User: What surface does this antibody Fv cover on its target, the Pcc1-like subunit of the KEOPS complex from Methanomicrobiales?

Target sequence: MSLISGKITTYHRNAECVAKAIASDNLKSMQTNSKGNTVITEIKGNKLRSIIASVDDYLMNLSISEDVCSYISEK

Starting heavy and light variable domains: VH: EVQLVESGGGLVQPGGSLRLSCAASGFTFSKYFMHWVRQATGKGLEWVSGIAVGAFSLYPDSVKGRFTISRENAKNSLYLQMNSLRAGDTAVYYCARDLANYGYYYFVMDVWGQGTTVTVSS VL: DIQMTQSPSTLSASVGDRVTITCRASQSVDDFVAWYQQKPGKAPKLLIYKASTLQSGVPSRFSGSGSGTEFTLTISSLQPDDFATYYCKQLHFGNTFGQGTKVEIK

Predicted complex (target, then binder):
Amino acid sequence: MSLISGKITTYHRNAECVAKAIASDNLKSMQTNSKGNTVITEIKGNKLRSIIASVDDYLMNLSISEDVCSYISEK
Amino acid sequence: EVQLVESGGGLVQPGGSLRLSCAASGFTFSKYFMHWVRQATGKGLEWVSGIAVGAFSLYPDSVKGRFTISRENAKNSLYLQMNSLRAGDTAVYYCARDLANYGYYYFVMDVWGQGTTVTVSS
Amino acid sequence: DIQMTQSPSTLSASVGDRVTITCRASQSVDDFVAWYQQKPGKAPKLLIYKASTLQSGVPSRFSGSGSGTEFTLTISSLQPDDFATYYCKQLHFGNTFGQGTKVEIK
């Protein structure tokens, strides 16, 4: 069964904080890393709808992680 | 009227690179998944890549690591960067819009461009 | 990889004929199948999605049926505008097109 590869790249002032926060919530099909001001998440799967659902969940968690990391930075 | 216009095709040597563009008009480009689909002469259709409204992109194994899809929503433009080209990449490349911008039917392409031809030859 | 196999590869027919094209998936794809029409030198056109739902603007002589592994596109009374190549596509496990069925004038 062929896998489909997905890649999500986002930019954050505190990318290391965001990547650490979201990595604890990620599904096993996802791997999240930071580099400079970017957060890069790779996802693999064989069902398109499952990949889309995982990405939707990831993006919601990313928004939460960004809020938390922004609050910490202001201190 | 909804339109997609591809450009940037041409003749390139094996191992070379080429960047395709697709100009979109007549719809809210930023709200739709977009795709590239190719067709070799006398052959069937092959999905090459897709990109969501954000920075989420999808690739089959056949082009992973060589091709990069991207978009500029402010310019209503879709792109395909093709690196390490080989003879098997020779095809007409179509830009296509996903049918559902918020629905169940992702990867159903309802609007297609006219295509741009890529030839990989010595 | 999931395979989508169309039958026949080429079909000769006359205006007014009932035309049936079959598509078989190597695994169940539920109802995640679309059908496209392509004329020479032109881009594909969406006809059917979700196995049986007719796209807006497509004539009612086109119909789709099937689920799981077997899918059928039917043209009830072939018209001159219908001579083209037809592709099925599954969208459950990636994006896989069938090899195409060319409908030619007899």

Model: It covers the target's N-terminal tail, the strand from Ile4 to Ile8, the loop at Asn46 and Lys47, and a helix face beginning at Leu48. There are no binding measurements here, so every structure and outcome is a computed prediction. Binder residues are marked heavy or light, and numbering runs sequentially along each chain. Each mutant is built on and compared with the current lead, initially the starting design.

User: True or false: heavy Phe107Ile with light Gly94Pro strengthens predicted binding.

Model: False; it gets weaker. In the current lead, heavy Phe107 rests against target Leu48, while light Gly94 grazes target Ile4, Asn46 and Leu48. The mutant has no reliable pose. Losing the ring or stiffening the light loop could each be responsible.

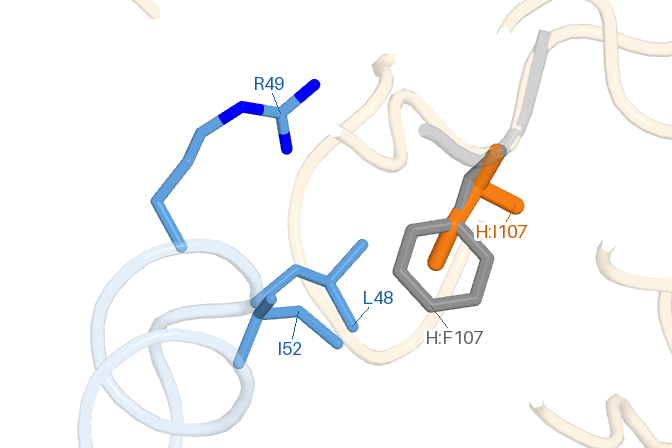
Heavy Phe107Ile overlaid on the earlier pose, with the old side chain gray, the new one orange, and target Leu48, Arg49 and Ile52 blue. Here and below, any dashes link polar atoms that lie close in one sampled model; a bond that most other predictions lack is treated as absent in the text.

User: Where does heavy Gly54Asn land relative to the current lead?

Model: On par in predicted binding. The glycine has no consistent contact, whereas asparagine reaches target Leu59, and heavy Phe56 now touches target Lys7. These additions bring no clear gain here, so the current lead stays.

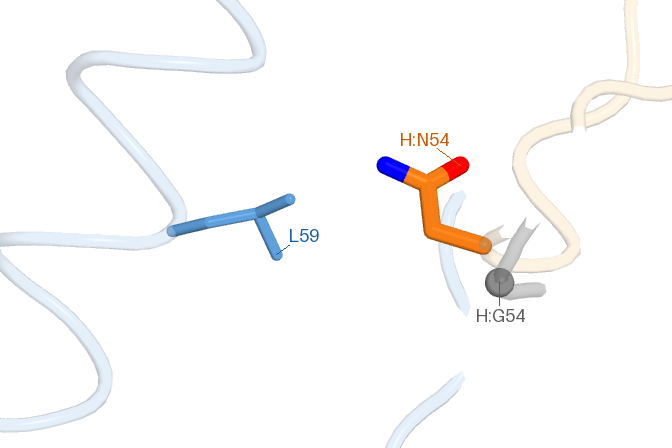
Heavy Gly54Asn beside target Leu59.

User: Judge heavy Tyr104Lys: does predicted binding drop?

Model: No, it holds steady, and the mutation is not adopted. Both residues hydrogen-bond to target Arg49 through their backbone, which probably explains why such different side chains are interchangeable.

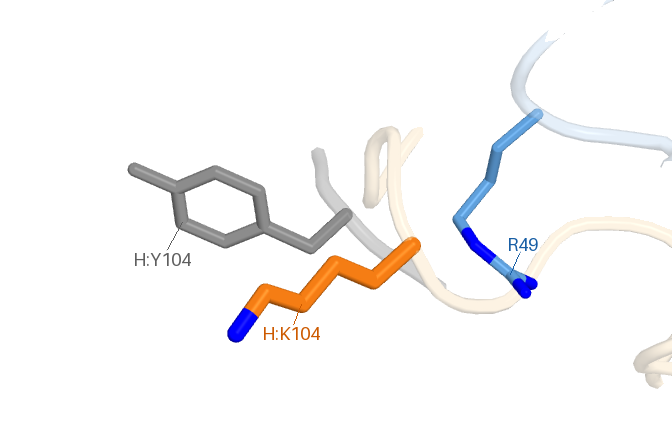
Heavy Tyr104Lys beside target Arg49.

User: Assume heavy Tyr106Glu is introduced. Is binding predicted to drop?

Model: No, it is predicted to stay level. The tyrosine makes a backbone hydrogen bond to target Arg49 and lies against target Ile52. Glutamate only brushes that arginine, forming no salt bridge, while heavy Ala55 picks up target Thr9. The tyrosine seems dispensable, though the current lead keeps it.

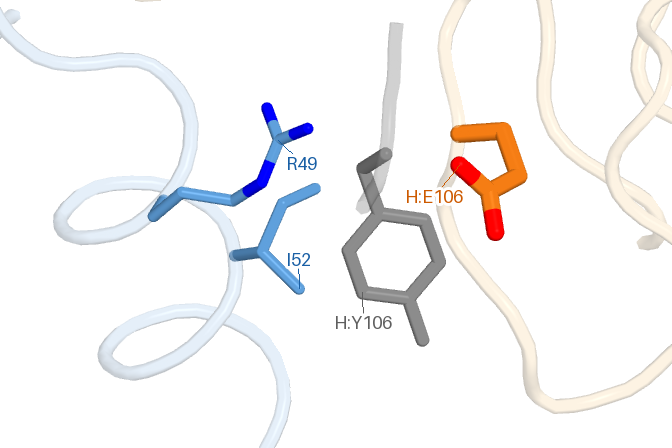
Heavy Tyr106Glu with target Arg49 and Ile52.

User: Does heavy Phe107Pro leave modelled binding intact?

Model: No, it impairs it severely. The phenylalanine covers target Leu48, and with proline no dependable pose emerges. Proline both removes the large hydrophobic ring and constrains the backbone, so the cause could be packing, loop shape or both.

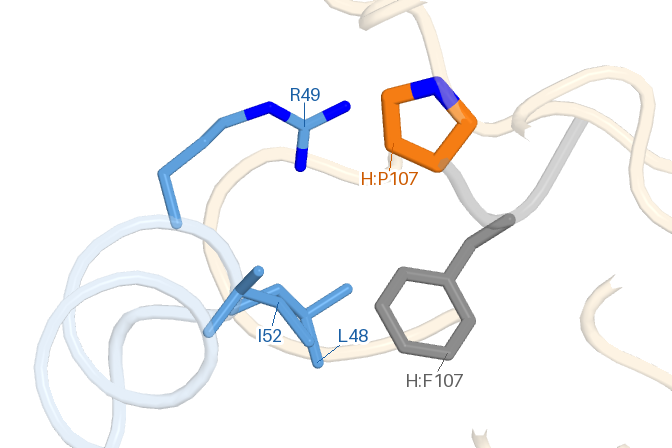
Heavy Phe107Pro overlaid on the earlier pose, with target Leu48, Arg49 and Ile52.

User: Is predicted binding lost with heavy Tyr59Asp plus heavy Tyr106His?

Model: Yes, it declines. Heavy Tyr59 pairs backbone to backbone with target Ser5, and heavy Tyr106 contacts target Arg49 and Ile52. The mutant's placement is too uncertain to read new contacts. Since heavy position 106 tolerates glutamate, suspicion falls on the aspartate, but neither mutation is tested alone.

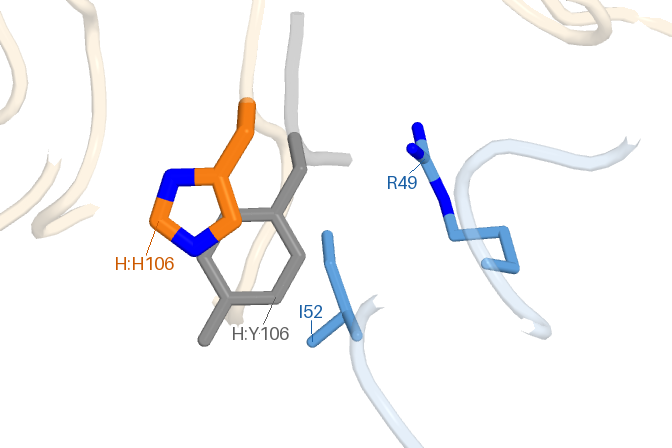
Heavy Tyr106His with target Arg49 and Ile52.

User: True or false: heavy Ser57Asp is expected to strengthen binding.

Model: False; expected binding weakens. The serine shares a backbone hydrogen bond with target Lys7, and the mutant finds no convincing pose. The contacts do not explain this. Aspartate's short side chain often suits strand geometry poorly, which might outweigh any attraction to the lysine.

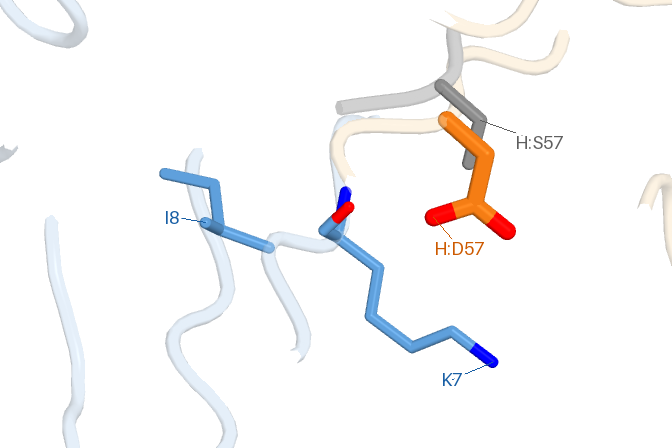
Heavy Ser57Asp with target Lys7 and Ile8.

User: Where does heavy Phe33Arg land against the current lead?

Model: Far below it in predicted binding. The phenylalanine sits against target Ile52, and the arginine mutant cannot be placed with confidence. A flexible, charged side chain is probably a poor partner for this hydrophobic stretch of helix. The starting design remains the current lead.

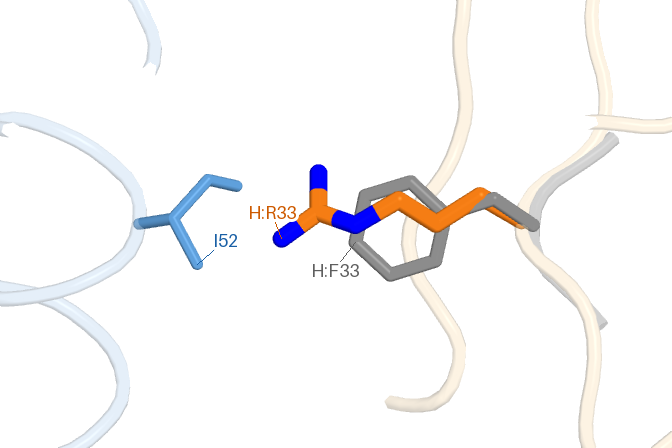
Heavy Phe33Arg overlaid on the earlier pose, with target Ile52.

User: Judge light His92Tyr, Phe93Tyr and Asn95Ile together: does predicted binding drop?

Model: No, it climbs, and this mutant becomes the current lead. Light Tyr92 keeps the histidine's backbone hydrogen bond with target Leu48 and adds packing against target Lys47. Light Tyr93 retains the phenylalanine's contacts with target Asn46 and Lys47, though not Met1 in this model. Light Ile95 grazes target Leu48, where asparagine had no steady contact, and heavy Trp47 now meets target Ile4. A snugger nonpolar fit may be the reason, but no single mutation can take the credit.

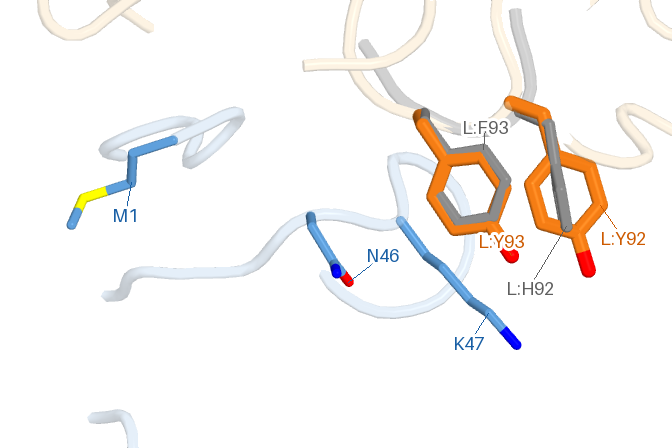
Light His92Tyr and Phe93Tyr with target Met1, Asn46 and Lys47.

User: Assume heavy Ser57Glu and light Phe32Tyr are introduced. Is binding predicted to drop?

Model: No, it is predicted to rise, and both join the current lead. Heavy Glu57 preserves the backbone bond with target Lys7 and also lies against that residue. Light Tyr32 packs against target Arg49 as phenylalanine does, and adds a hydrogen bond, presumably through its hydroxyl. Glutamate is longer than aspartate and generally more comfortable in strands, which may explain the contrast, although the gain could come from the tyrosine.

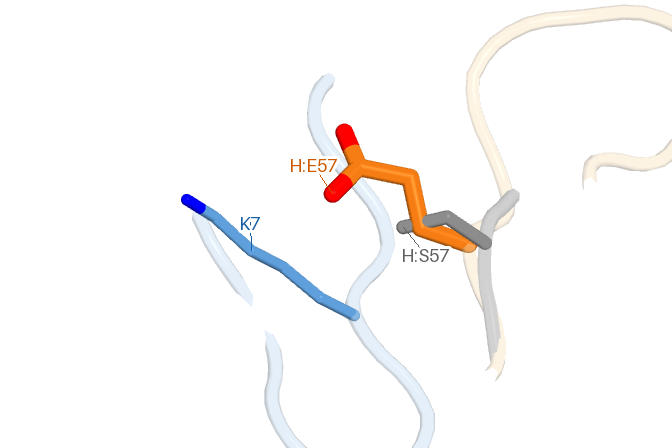
Heavy Ser57Glu beside target Lys7.

User: Does light Ile95Asp leave modelled binding intact?

Model: No, it impairs it, so the isoleucine stays. Its slight touch on target Leu48 disappears, and light Tyr93 loses contact with target Asn46. A charge near that leucine may be unfavorable and may unsettle the neighboring loop residues.

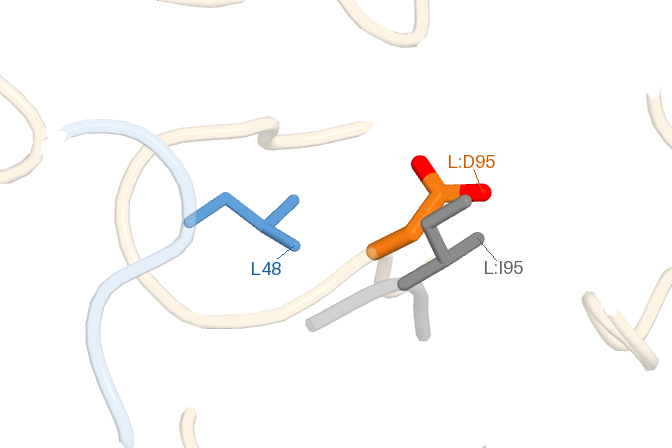
Light Ile95Asp beside target Leu48.

User: Is predicted binding lost with light Tyr93Ser?

Model: Yes, it declines sharply. In the current lead, the tyrosine spans target Met1, Asn46 and Lys47. Serine instead hydrogen-bonds to the backbone of target Asn46, as does the backbone of light Gly94. Light Tyr92 gains a hydrogen bond to target Lys47 but loses its backbone bond with target Leu48. The new polar contacts apparently cannot replace the ring and the original backbone pairing.

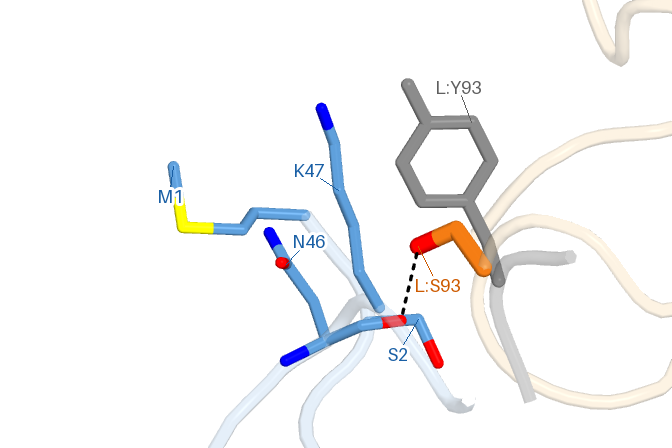
Light Tyr93Ser with target Met1, Ser2, Asn46 and Lys47.

User: True or false: light Tyr93Leu strengthens predicted binding.

Model: False; it gets much weaker, and the tyrosine stays. Leucine still touches target Asn46 and Lys47 but misses Met1. Light Tyr92 again trades its backbone bond with target Leu48 for a hydrogen bond to target Lys47. Hydrophobicity alone thus seems insufficient, and an aromatic ring may be what holds this loop in register.

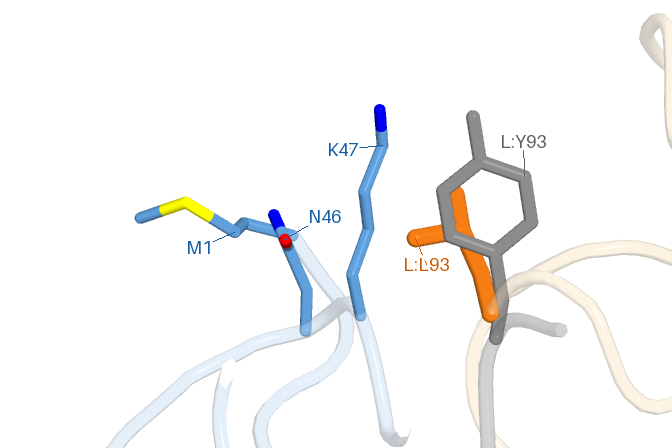
Light Tyr93Leu with target Met1, Asn46 and Lys47.

User: Where does heavy Phe56Leu land relative to the current lead?

Model: Above it in predicted binding, so it takes over. Phenylalanine sits between the target's strand and helix, touching Gly6, Ile8, Ile51 and Val55. Leucine keeps these contacts except target Ile51. The contacts alone do not explain the gain, but a smaller aliphatic side chain may fit the groove with less strain.

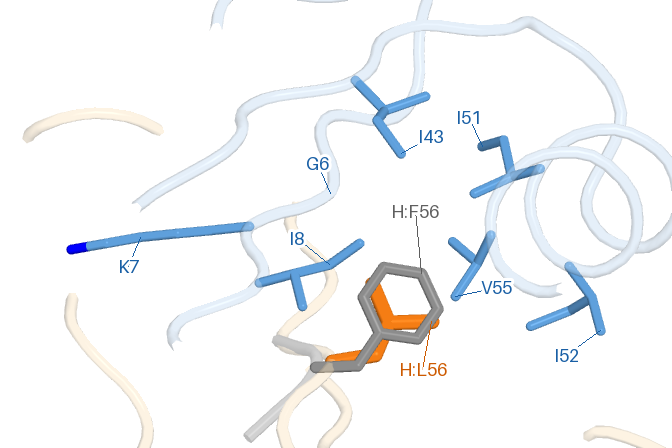
Heavy Phe56Leu with target Gly6, Lys7, Ile8, Ile43, Ile51, Ile52 and Val55.

User: Judge heavy Gly54Asn in this background: does predicted binding drop?

Model: No, it climbs, and the mutation is kept. Asparagine again reaches target Leu59, which glycine does not. Heavy Leu56 gains contact with target Lys7, while light Ile95 loses its touch on target Leu48. The same mutation is neutral in the starting design, so its value seems to depend on the intervening changes, perhaps the nearby heavy Leu56 or Glu57.

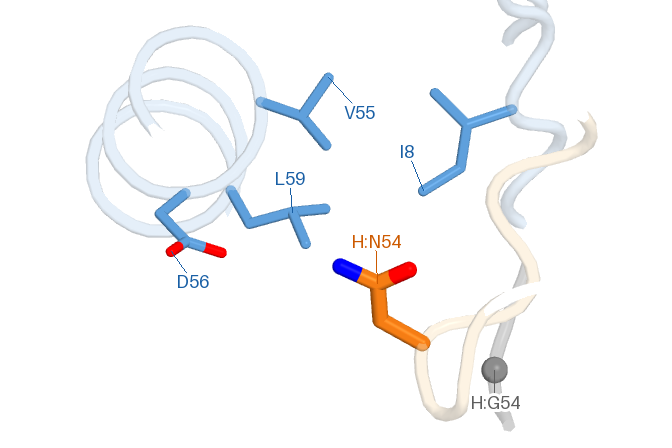
Heavy Gly54Asn with target Ile8, Val55, Asp56 and Leu59.

User: Which design is best overall, and what does this target want?

Model: The best carries heavy Gly54Asn, Phe56Leu and Ser57Glu with light Phe32Tyr, His92Tyr, Phe93Tyr and Asn95Ile. It has a confidently modelled interface and is predicted to bind far better than the starting design.

Its sequence: VH: EVQLVESGGGLVQPGGSLRLSCAASGFTFSKYFMHWVRQATGKGLEWVSGIAVNALELYPDSVKGRFTISRENAKNSLYLQMNSLRAGDTAVYYCARDLANYGYYYFVMDVWGQGTTVTVSS VL: DIQMTQSPSTLSASVGDRVTITCRASQSVDDYVAWYQQKPGKAPKLLIYKASTLQSGVPSRFSGSGSGTEFTLTISSLQPDDFATYYCKQLYYGITFGQGTKVEIK

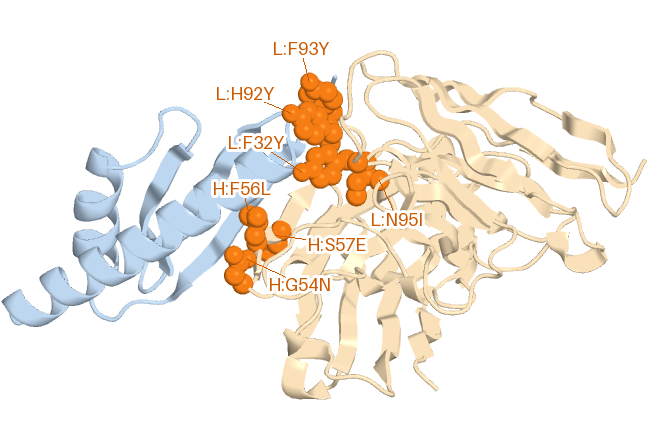
The whole final complex, with the target pale blue, the binder pale orange and the side chains that differ from the start as orange spheres.

Along the target's strand, the predictions favor backbone pairing from heavy Glu57 and Tyr59 to target Lys7 and Ser5, with heavy Trp47 and Leu58 covering target Ile4. They prefer leucine to phenylalanine at heavy 56, in the groove by target Ile8 and Val55. In that setting, they also favor heavy Asn54 against target Leu59.

Around the helix and loop, they favor aromatic rings: heavy Phe107 over target Leu48 and Ile52, light Tyr32 against target Arg49, and light Tyr93 across target Met1, Asn46 and Lys47. Light Tyr92 supplies a backbone bond to target Leu48, and light Asp1 hydrogen-bonds to target Ser2. Heavy positions 104 and 106 look more permissive.

The predictions argue against proline at heavy 107, serine or leucine at light 93, and aspartate at heavy 57 or light 95. They also disfavor arginine at heavy 33, even though the phenylalanine there makes no steady target contact in the final model.